# An antibody Fv against archaeal thioredoxin

The target was an archaeal thioredoxin: MIPLISPENIKKEERHRVFVWFTSPGCVPCRNLEPVMLRLYYHWRKKVDFLRISVDEYPEFAQENDITSVPTLVYYKDGKEVGRLDGIIKAEDIERLLKA

The starting Fv, numbered sequentially along each chain: VH: QVQLQQSGAELVKPGASVKLSCKASGYTFKYLIIQWVKQRPGQGLEWIGEIFPIFGESNYNQKFKGKATLTVDTSSSTAYMQLSSLTSEDSAVYYCANLDNYSAYWGQGTTLTVSS VL: DVVMTQTPLSLPVSLGDQASISCRSSQSLLSSRGYNLLHWYLQKPGQSPKLLIYKVSNRASGVPDRFSGSGSGTDFTLKISRVEAEDLGVYFCSQIDYDPITFGGGTKLEIK

The predicted pose of the binder on its target:
Amino acid sequence: MIPLISPENIKKEERHRVFVWFTSPGCVPCRNLEPVMLRLYYHWRKKVDFLRISVDEYPEFAQENDITSVPTLVYYKDGKEVGRLDGIIKAEDIERLLKA
Amino acid sequence: QVQLQQSGAELVKPGASVKLSCKASGYTFKYLIIQWVKQRPGQGLEWIGEIFPIFGESNYNQKFKGKATLTVDTSSSTAYMQLSSLTSEDSAVYYCANLDNYSAYWGQGTTLTVSS
Amino acid sequence: DVVMTQTPLSLPVSLGDQASISCRSSQSLLSSRGYNLLHWYLQKPGQSPKLLIYKVSNRASGVPDRFSGSGSGTDFTLKISRVEAEDLGVYFCSQIDYDPITFGGGTKLEIK
Repeated sequence: MIPLISPENIKKEERHRVFVWFTSPGCVPCRNLEPVMLRLYYHWRKKVDFLRISVDEYPEFAQENDITSVPTLVYYKDGKEVGRLDGIIKAEDIERLLKA
Repeated sequence: QVQLQQSGAELVKPGASVKLSCKASGYTFKYLIIQWVKQRPGQGLEWIGEIFPIFGESNYNQKFKGKATLTVDTSSSTAYMQLSSLTSEDSAVYYCANLDNYSAYWGQGTTLTVSS
Repeated sequence: DVVMTQTPLSLPVSLGDQASISCRSSQSLLSSRGYNLLHWYLQKPGQSPKLLIYKVSNRASGVPDRFSGSGSGTDFTLKISRVEAEDLGVYFCSQIDYDPITFGGGTKLEIK
């Protein structure tokens, strides 16, 4: 499962590879991305932690991380941001980011 | 919080088949990967396989291919495991579970007794 | 398959003692993630397993801080700093890095 979490539970320094998905309940593009995210989660879950954060529940955290739109995907390795995706997000772009 | 409720104990004869059930609640069922685990007294725990309901995709421990068949019914939020060609070696407690990198949820277990 | 070997098989203790349980894997669990997907469970009589420690050293929610895990690669340890009556049962390690998921044979923690 891709858990919906609070920011203190990201623990990106304790996770070797973590993929954070910023969403909102009313976000149509987020709903359209969900099947793609779930298939990637199924194949990558033993190598990468997948987490979801609601920008509606945590607007200050979203602002602190420069989240200006949803969906936004942020990828961390050993606590360091490796890259992010926003706007129109395709499965191939996500896989390229996961392989970086 | 994920809750897994399993079907009741089964007493069956050798050669028969049995279908065990696992009803999930507390999370969207089709997104919940369901695993099955066998526990015999003194033999420890053996992972049988898993199913991801949204895709209908299963992954089996090679040891249990041909013995176990995993299915789901998304309308009832229920996962199933069918065990075929039963022998005394199949007598065990069977768990359904959701086992993840940072959490684990277990059903209460179903006791299967295969006896003449 | 990755074989998980636990020692001891039985661990008699007095209440208040420190307990230490070893788990060894047949191959390294440091493959692709940089940390080991090695978990510890406690199973009390008549109950299903309960998660104690995930990823070697992280306590699950509600687990007292007298439980600690350590190790890397092939050698892992669960420690209980002061055993209480509620800690009695069978402890299992498990790896989820490789398919199939495999479990140690168990260590029964019991009163002397």

All structures and binding effects described here were predicted, not measured.

## The heavy-chain loops and target Y41 to R45

Engineered into the starting Fv, VH F55D, VH Y102L and VL I96Q greatly loosened predicted binding. No reliable pose emerged. VH F55 had rested on target L38 and R39, and VH Y102 on target P3, so losing these rings may have cost nonpolar contact.

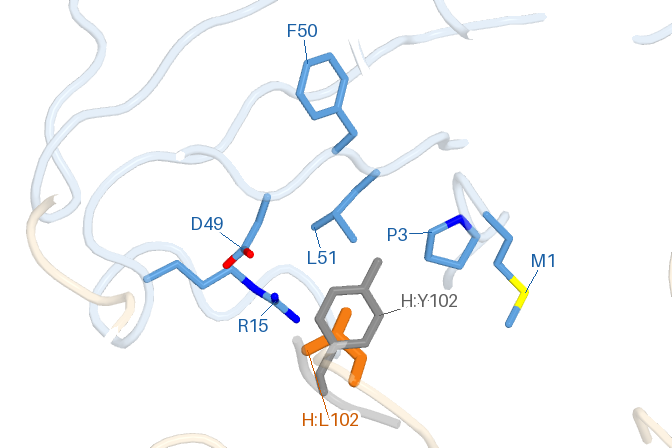
VH Y102L is overlaid on the parent's pose near target P3 and D49, with the old side chain gray, the new orange and the target blue. The close-ups each come from a single predicted structure, whose polar contacts are dashed; the discussion ignores those that don't recur across predictions.

With VH Y27W, D100I and Y102E, the design was expected to fall far behind its parent. Its placement was uncertain, but isoleucine could not have reproduced the hydrogen bond from VH D100 to target Y41.

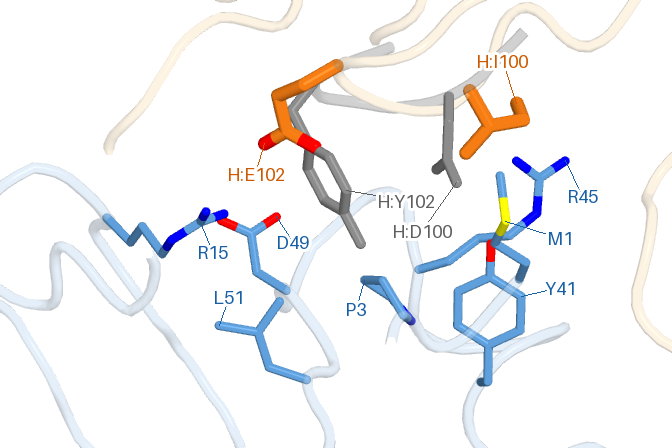
VH Y102E and D100I are overlaid on the parent's pose near target P3, Y41 and R45.

The outcome of VH D100E with VL I96E was a predicted gain in binding. The longer VH E100 kept the bond to target Y41 and reached R45 to form a salt bridge. VL E96 paired with target K46, which isoleucine had only grazed. Both acids plausibly suited this basic patch, and the design became the parent.

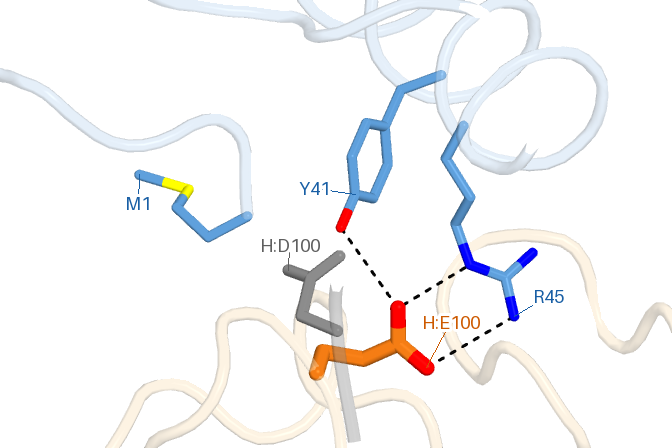
VH D100E is shown with target M1, Y41 and R45.

Introducing VH E50Q, F52Y and E57I weakened modelled binding. Neutral VH Q50 gave up the salt bridge to target R45 and the hydrogen bond to Y42, while VH Y52 lost target L38 and VH I57 lost R39 and H43. The pose also shifted, obscuring individual effects.

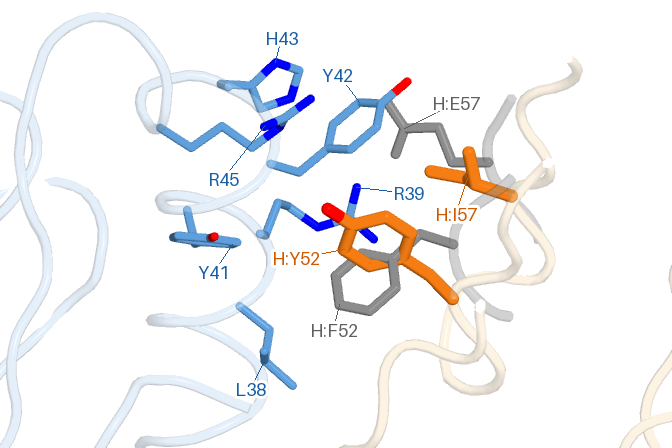
VH F52Y and E57I are shown with target L38, R39, Y42 and H43.

Against VH Y31S, VH E100M and VL S31P, the parent was predicted to be much the better binder. No dependable pose resulted. Serine was probably too small to cover target M1 and L38 as VH Y31 had, and methionine lacked the charge that paired VH E100 with target R45.

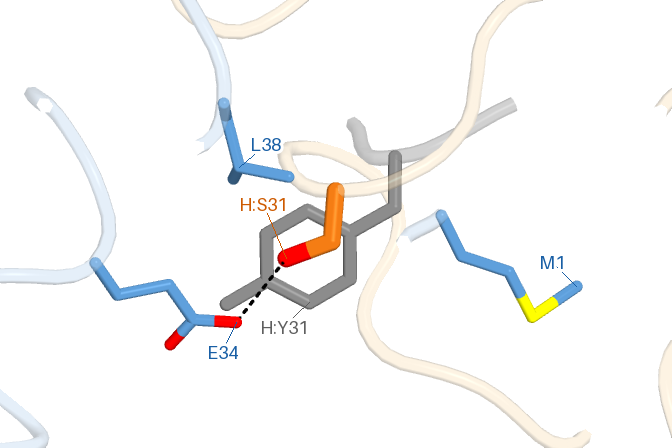
VH Y31S is shown with target M1, E34 and L38.

## Where VH and VL meet the target

VH S58G, VL Y35P and VL I101G brought no real change in computed binding, and the parent was retained. The glycines replaced residues that scarcely met the target. Proline abandoned the hydrogen bond from VL Y35 to target D49, suggesting that it was dispensable in this parent.

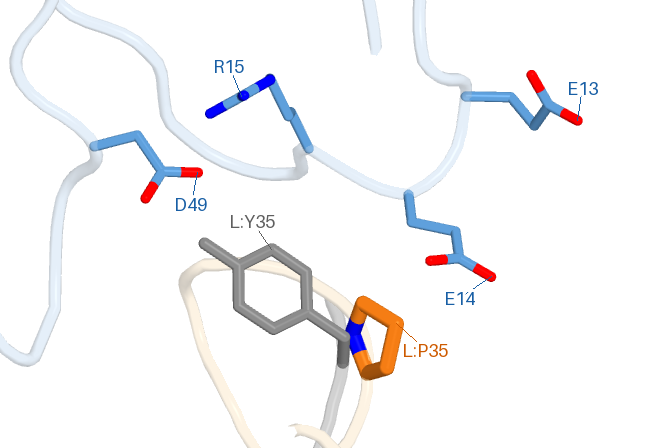
VL Y35P is shown with target E14, R15 and D49.

Built into the parent, VH I33K and VL I101W sharply loosened predicted binding and left the pose unresolved. VH I33 had lain against target Y42, so lysine may have brought positive charge too near target R45. The bulky tryptophan could also have interfered.

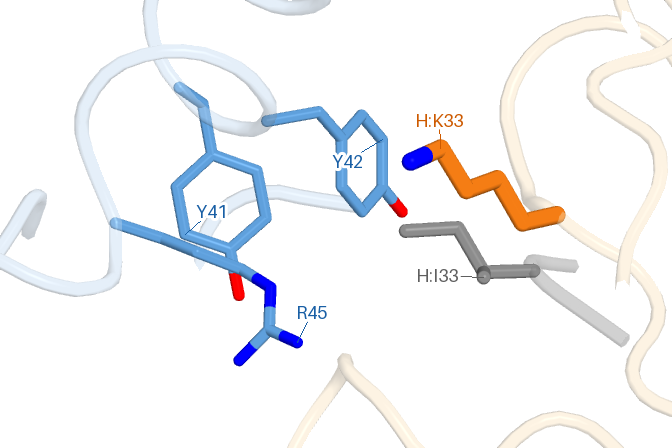
VH I33K is shown with target Y41, Y42 and R45.

With VH E57I, VH N98I and VL Y35D, the design was expected to outperform its parent, and it was carried forward. VH I57 kept only the packing on target Y42, VH I98 brushed target M1, and VL D35 met target H16 instead of D49. New hydrogen bonds from VH Y31 and E100 to the target M1 backbone may have outweighed the lost salt bridges to R39 and R45.

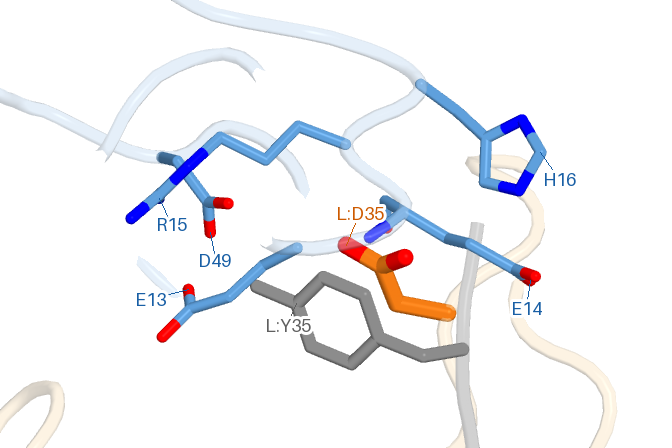
VL Y35D is shown with target H16 and D49.

The outcome of VH I54L, VL D35Y and VL I101D was a predicted loss of binding. Each gained locally: VH L54 packed against target P35 and L38, VL Y35 bonded to target D49, and VL D101 paired with target K46. However, VH Y31 and N101 lost their hydrogen bonds to the target M1 backbone, which perhaps mattered more.

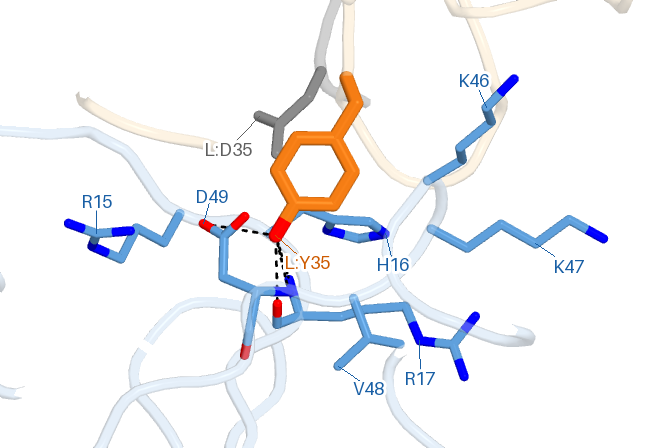
VL D35Y is shown with target H16, K47 and D49.

## Target P35 to R39 and the surface around D49

VH F55W, VH Y102E and VL N58Y greatly weakened modelled binding. In a shifted pose, VH W55 left target P35 and L38 for Y42. VH E102 paired with target R15 but put a negative charge beside D49, formerly the tyrosine's hydrogen-bond partner, and repulsion probably contributed.

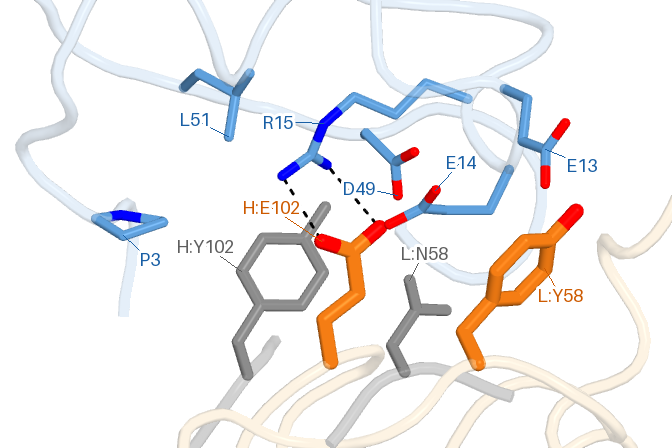
VH Y102E and VL N58Y are shown with target E14, R15 and D49.

Given VH F55Q, VL R33Y and VL D35Y, the design was predicted to bind better, and it became the parent. VH Q55 kept contact with target L38 and R39 while bonding to the P35 backbone. VL Y33 added target W44 and V48 to its contacts with R17 and K47, a basic neighborhood likely better suited to a neutral ring than to arginine. VL Y35 packed against target H16 and K47 and bonded to D49 and the R17 backbone. Since D35Y had also appeared in a weaker design, its value may have depended on its companions.

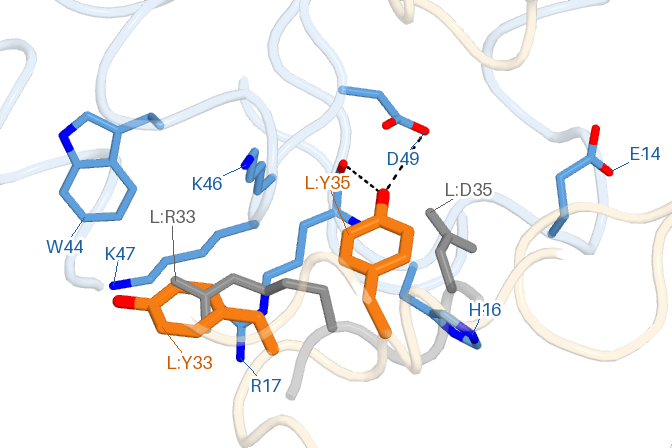
VL R33Y and D35Y are shown with target H16, R17, W44, K47 and D49.

The result of VH I54H, VH Y102R and VL Y33V was a large predicted loss. The small VL V33 no longer reached target W44 or V48, VH R102 left target D49 despite its complementary charge, and VH H54 traded target L38 for P35. VH Y31 also lost its hydrogen bonds to target M1 and E34.

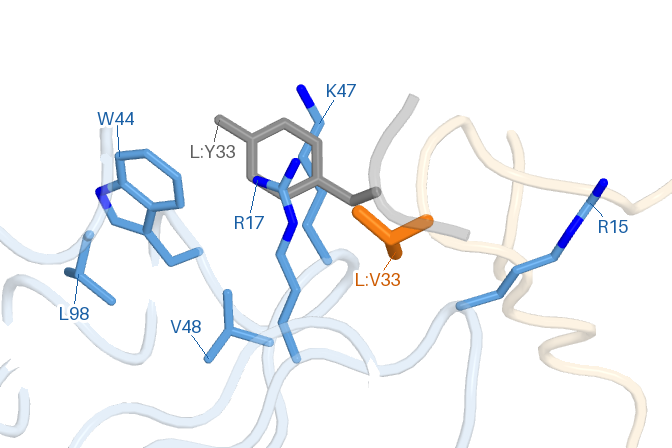
VL Y33V is shown with target R17, W44, K47 and V48.

## The target's N-terminus and E34

Engineered into the parent, VH Y31R and VL K55S severely loosened predicted binding, with no trustworthy pose. VH Y31 had bonded to target E34 and covered L38, a dual role that flexible arginine may have filled poorly. Serine also removed the long VL side chain that lay along target E14.

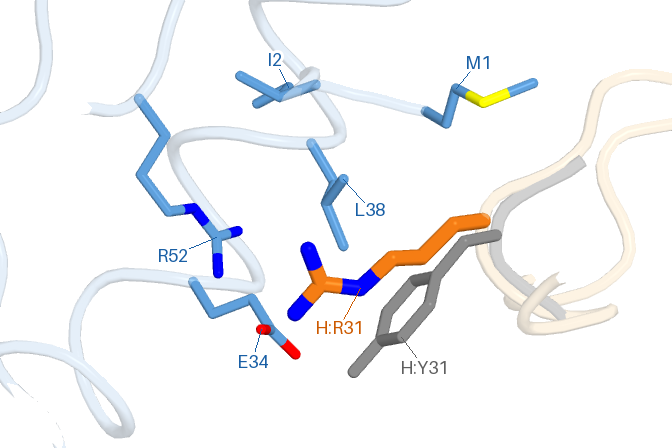
VH Y31R is overlaid on the parent's pose near target M1, E34 and L38.

VH Y31M, VH N101D and VL Y35G were expected to leave the parent far ahead. The pose was again uncertain. Methionine lacked a hydroxyl for target E34, aspartate added charge where VH N101 had met target M1 and P3, and glycine removed the ring against target H16 and K47.

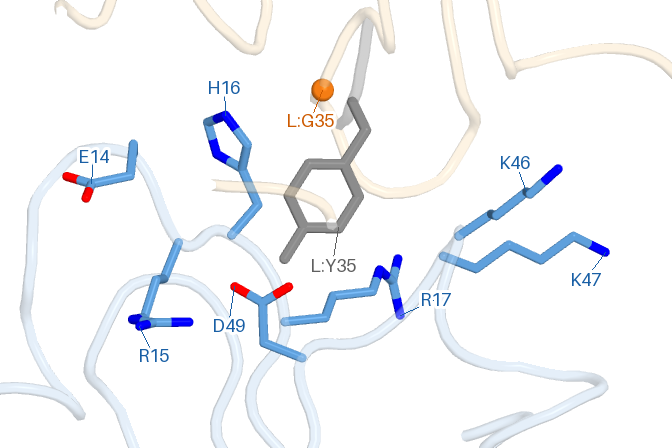
VL Y35G is overlaid on the parent's pose near target H16, K47 and D49.

The outcome of VH Y31H with E100Y was a steep fall in computed binding, without a credible pose. Histidine may have been too short to reach target E34, and tyrosine too bulky where VH E100 had linked target M1 and Y41.

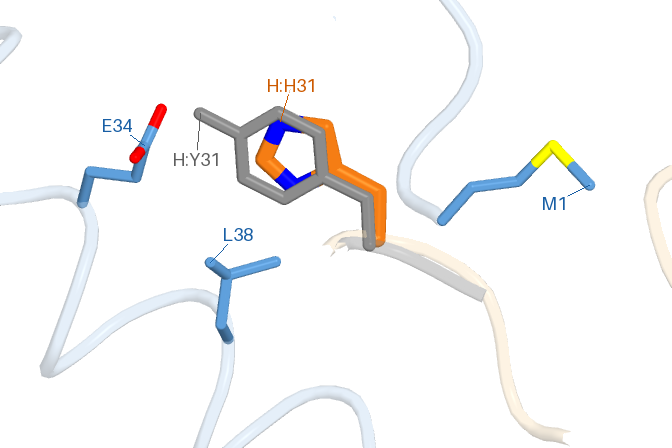
VH Y31H is overlaid on the parent's pose near target M1, E34 and L38.

## What this thioredoxin asks of a binder

The best design combined VH F55Q, E57I, N98I and D100E with VL R33Y and I96E. It had a confidently modelled interface and was predicted to bind far better than the starting Fv.

Its sequence was: VH: QVQLQQSGAELVKPGASVKLSCKASGYTFKYLIIQWVKQRPGQGLEWIGEIFPIQGISNYNQKFKGKATLTVDTSSSTAYMQLSSLTSEDSAVYYCAILENYSAYWGQGTTLTVSS VL: DVVMTQTPLSLPVSLGDQASISCRSSQSLLSSYGYNLLHWYLQKPGQSPKLLIYKVSNRASGVPDRFSGSGSGTDFTLKISRVEAEDLGVYFCSQEDYDPITFGGGTKLEIK

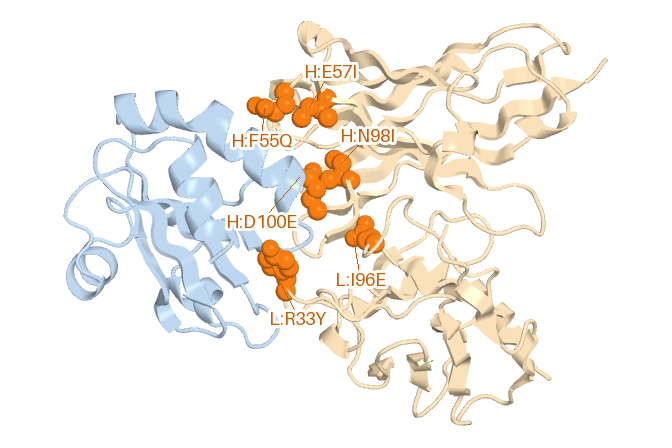
The final complex shows the target in pale blue, the Fv in pale orange and side chains differing from the start as orange spheres.

The predictions favored tyrosine at VH 31, against target E34 and L38, and at VH 102, beside target D49. Every design replacing either fared far worse, although always alongside other mutations. They also favored glutamate at VH 50, for target Y42 and R45, and at VH 100, for target M1 and Y41, with VL E96 near target K46.

On the target's helical face, the preferred arrangement was nonpolar VH I33, F52, I54 and I57 around target L38 and Y42, with VH Q55 bonding to the backbone. Tyrosines at VL 33 and 35 covered the surface around target R17, W44 and K47, though VL 35 tolerated other residues in some settings.

The changes to avoid, on these predictions, were positive charge at VH 33, an acid at VH 102, loss of the acid at VH 100, and new local contacts gained at the expense of the hydrogen bonds to target M1.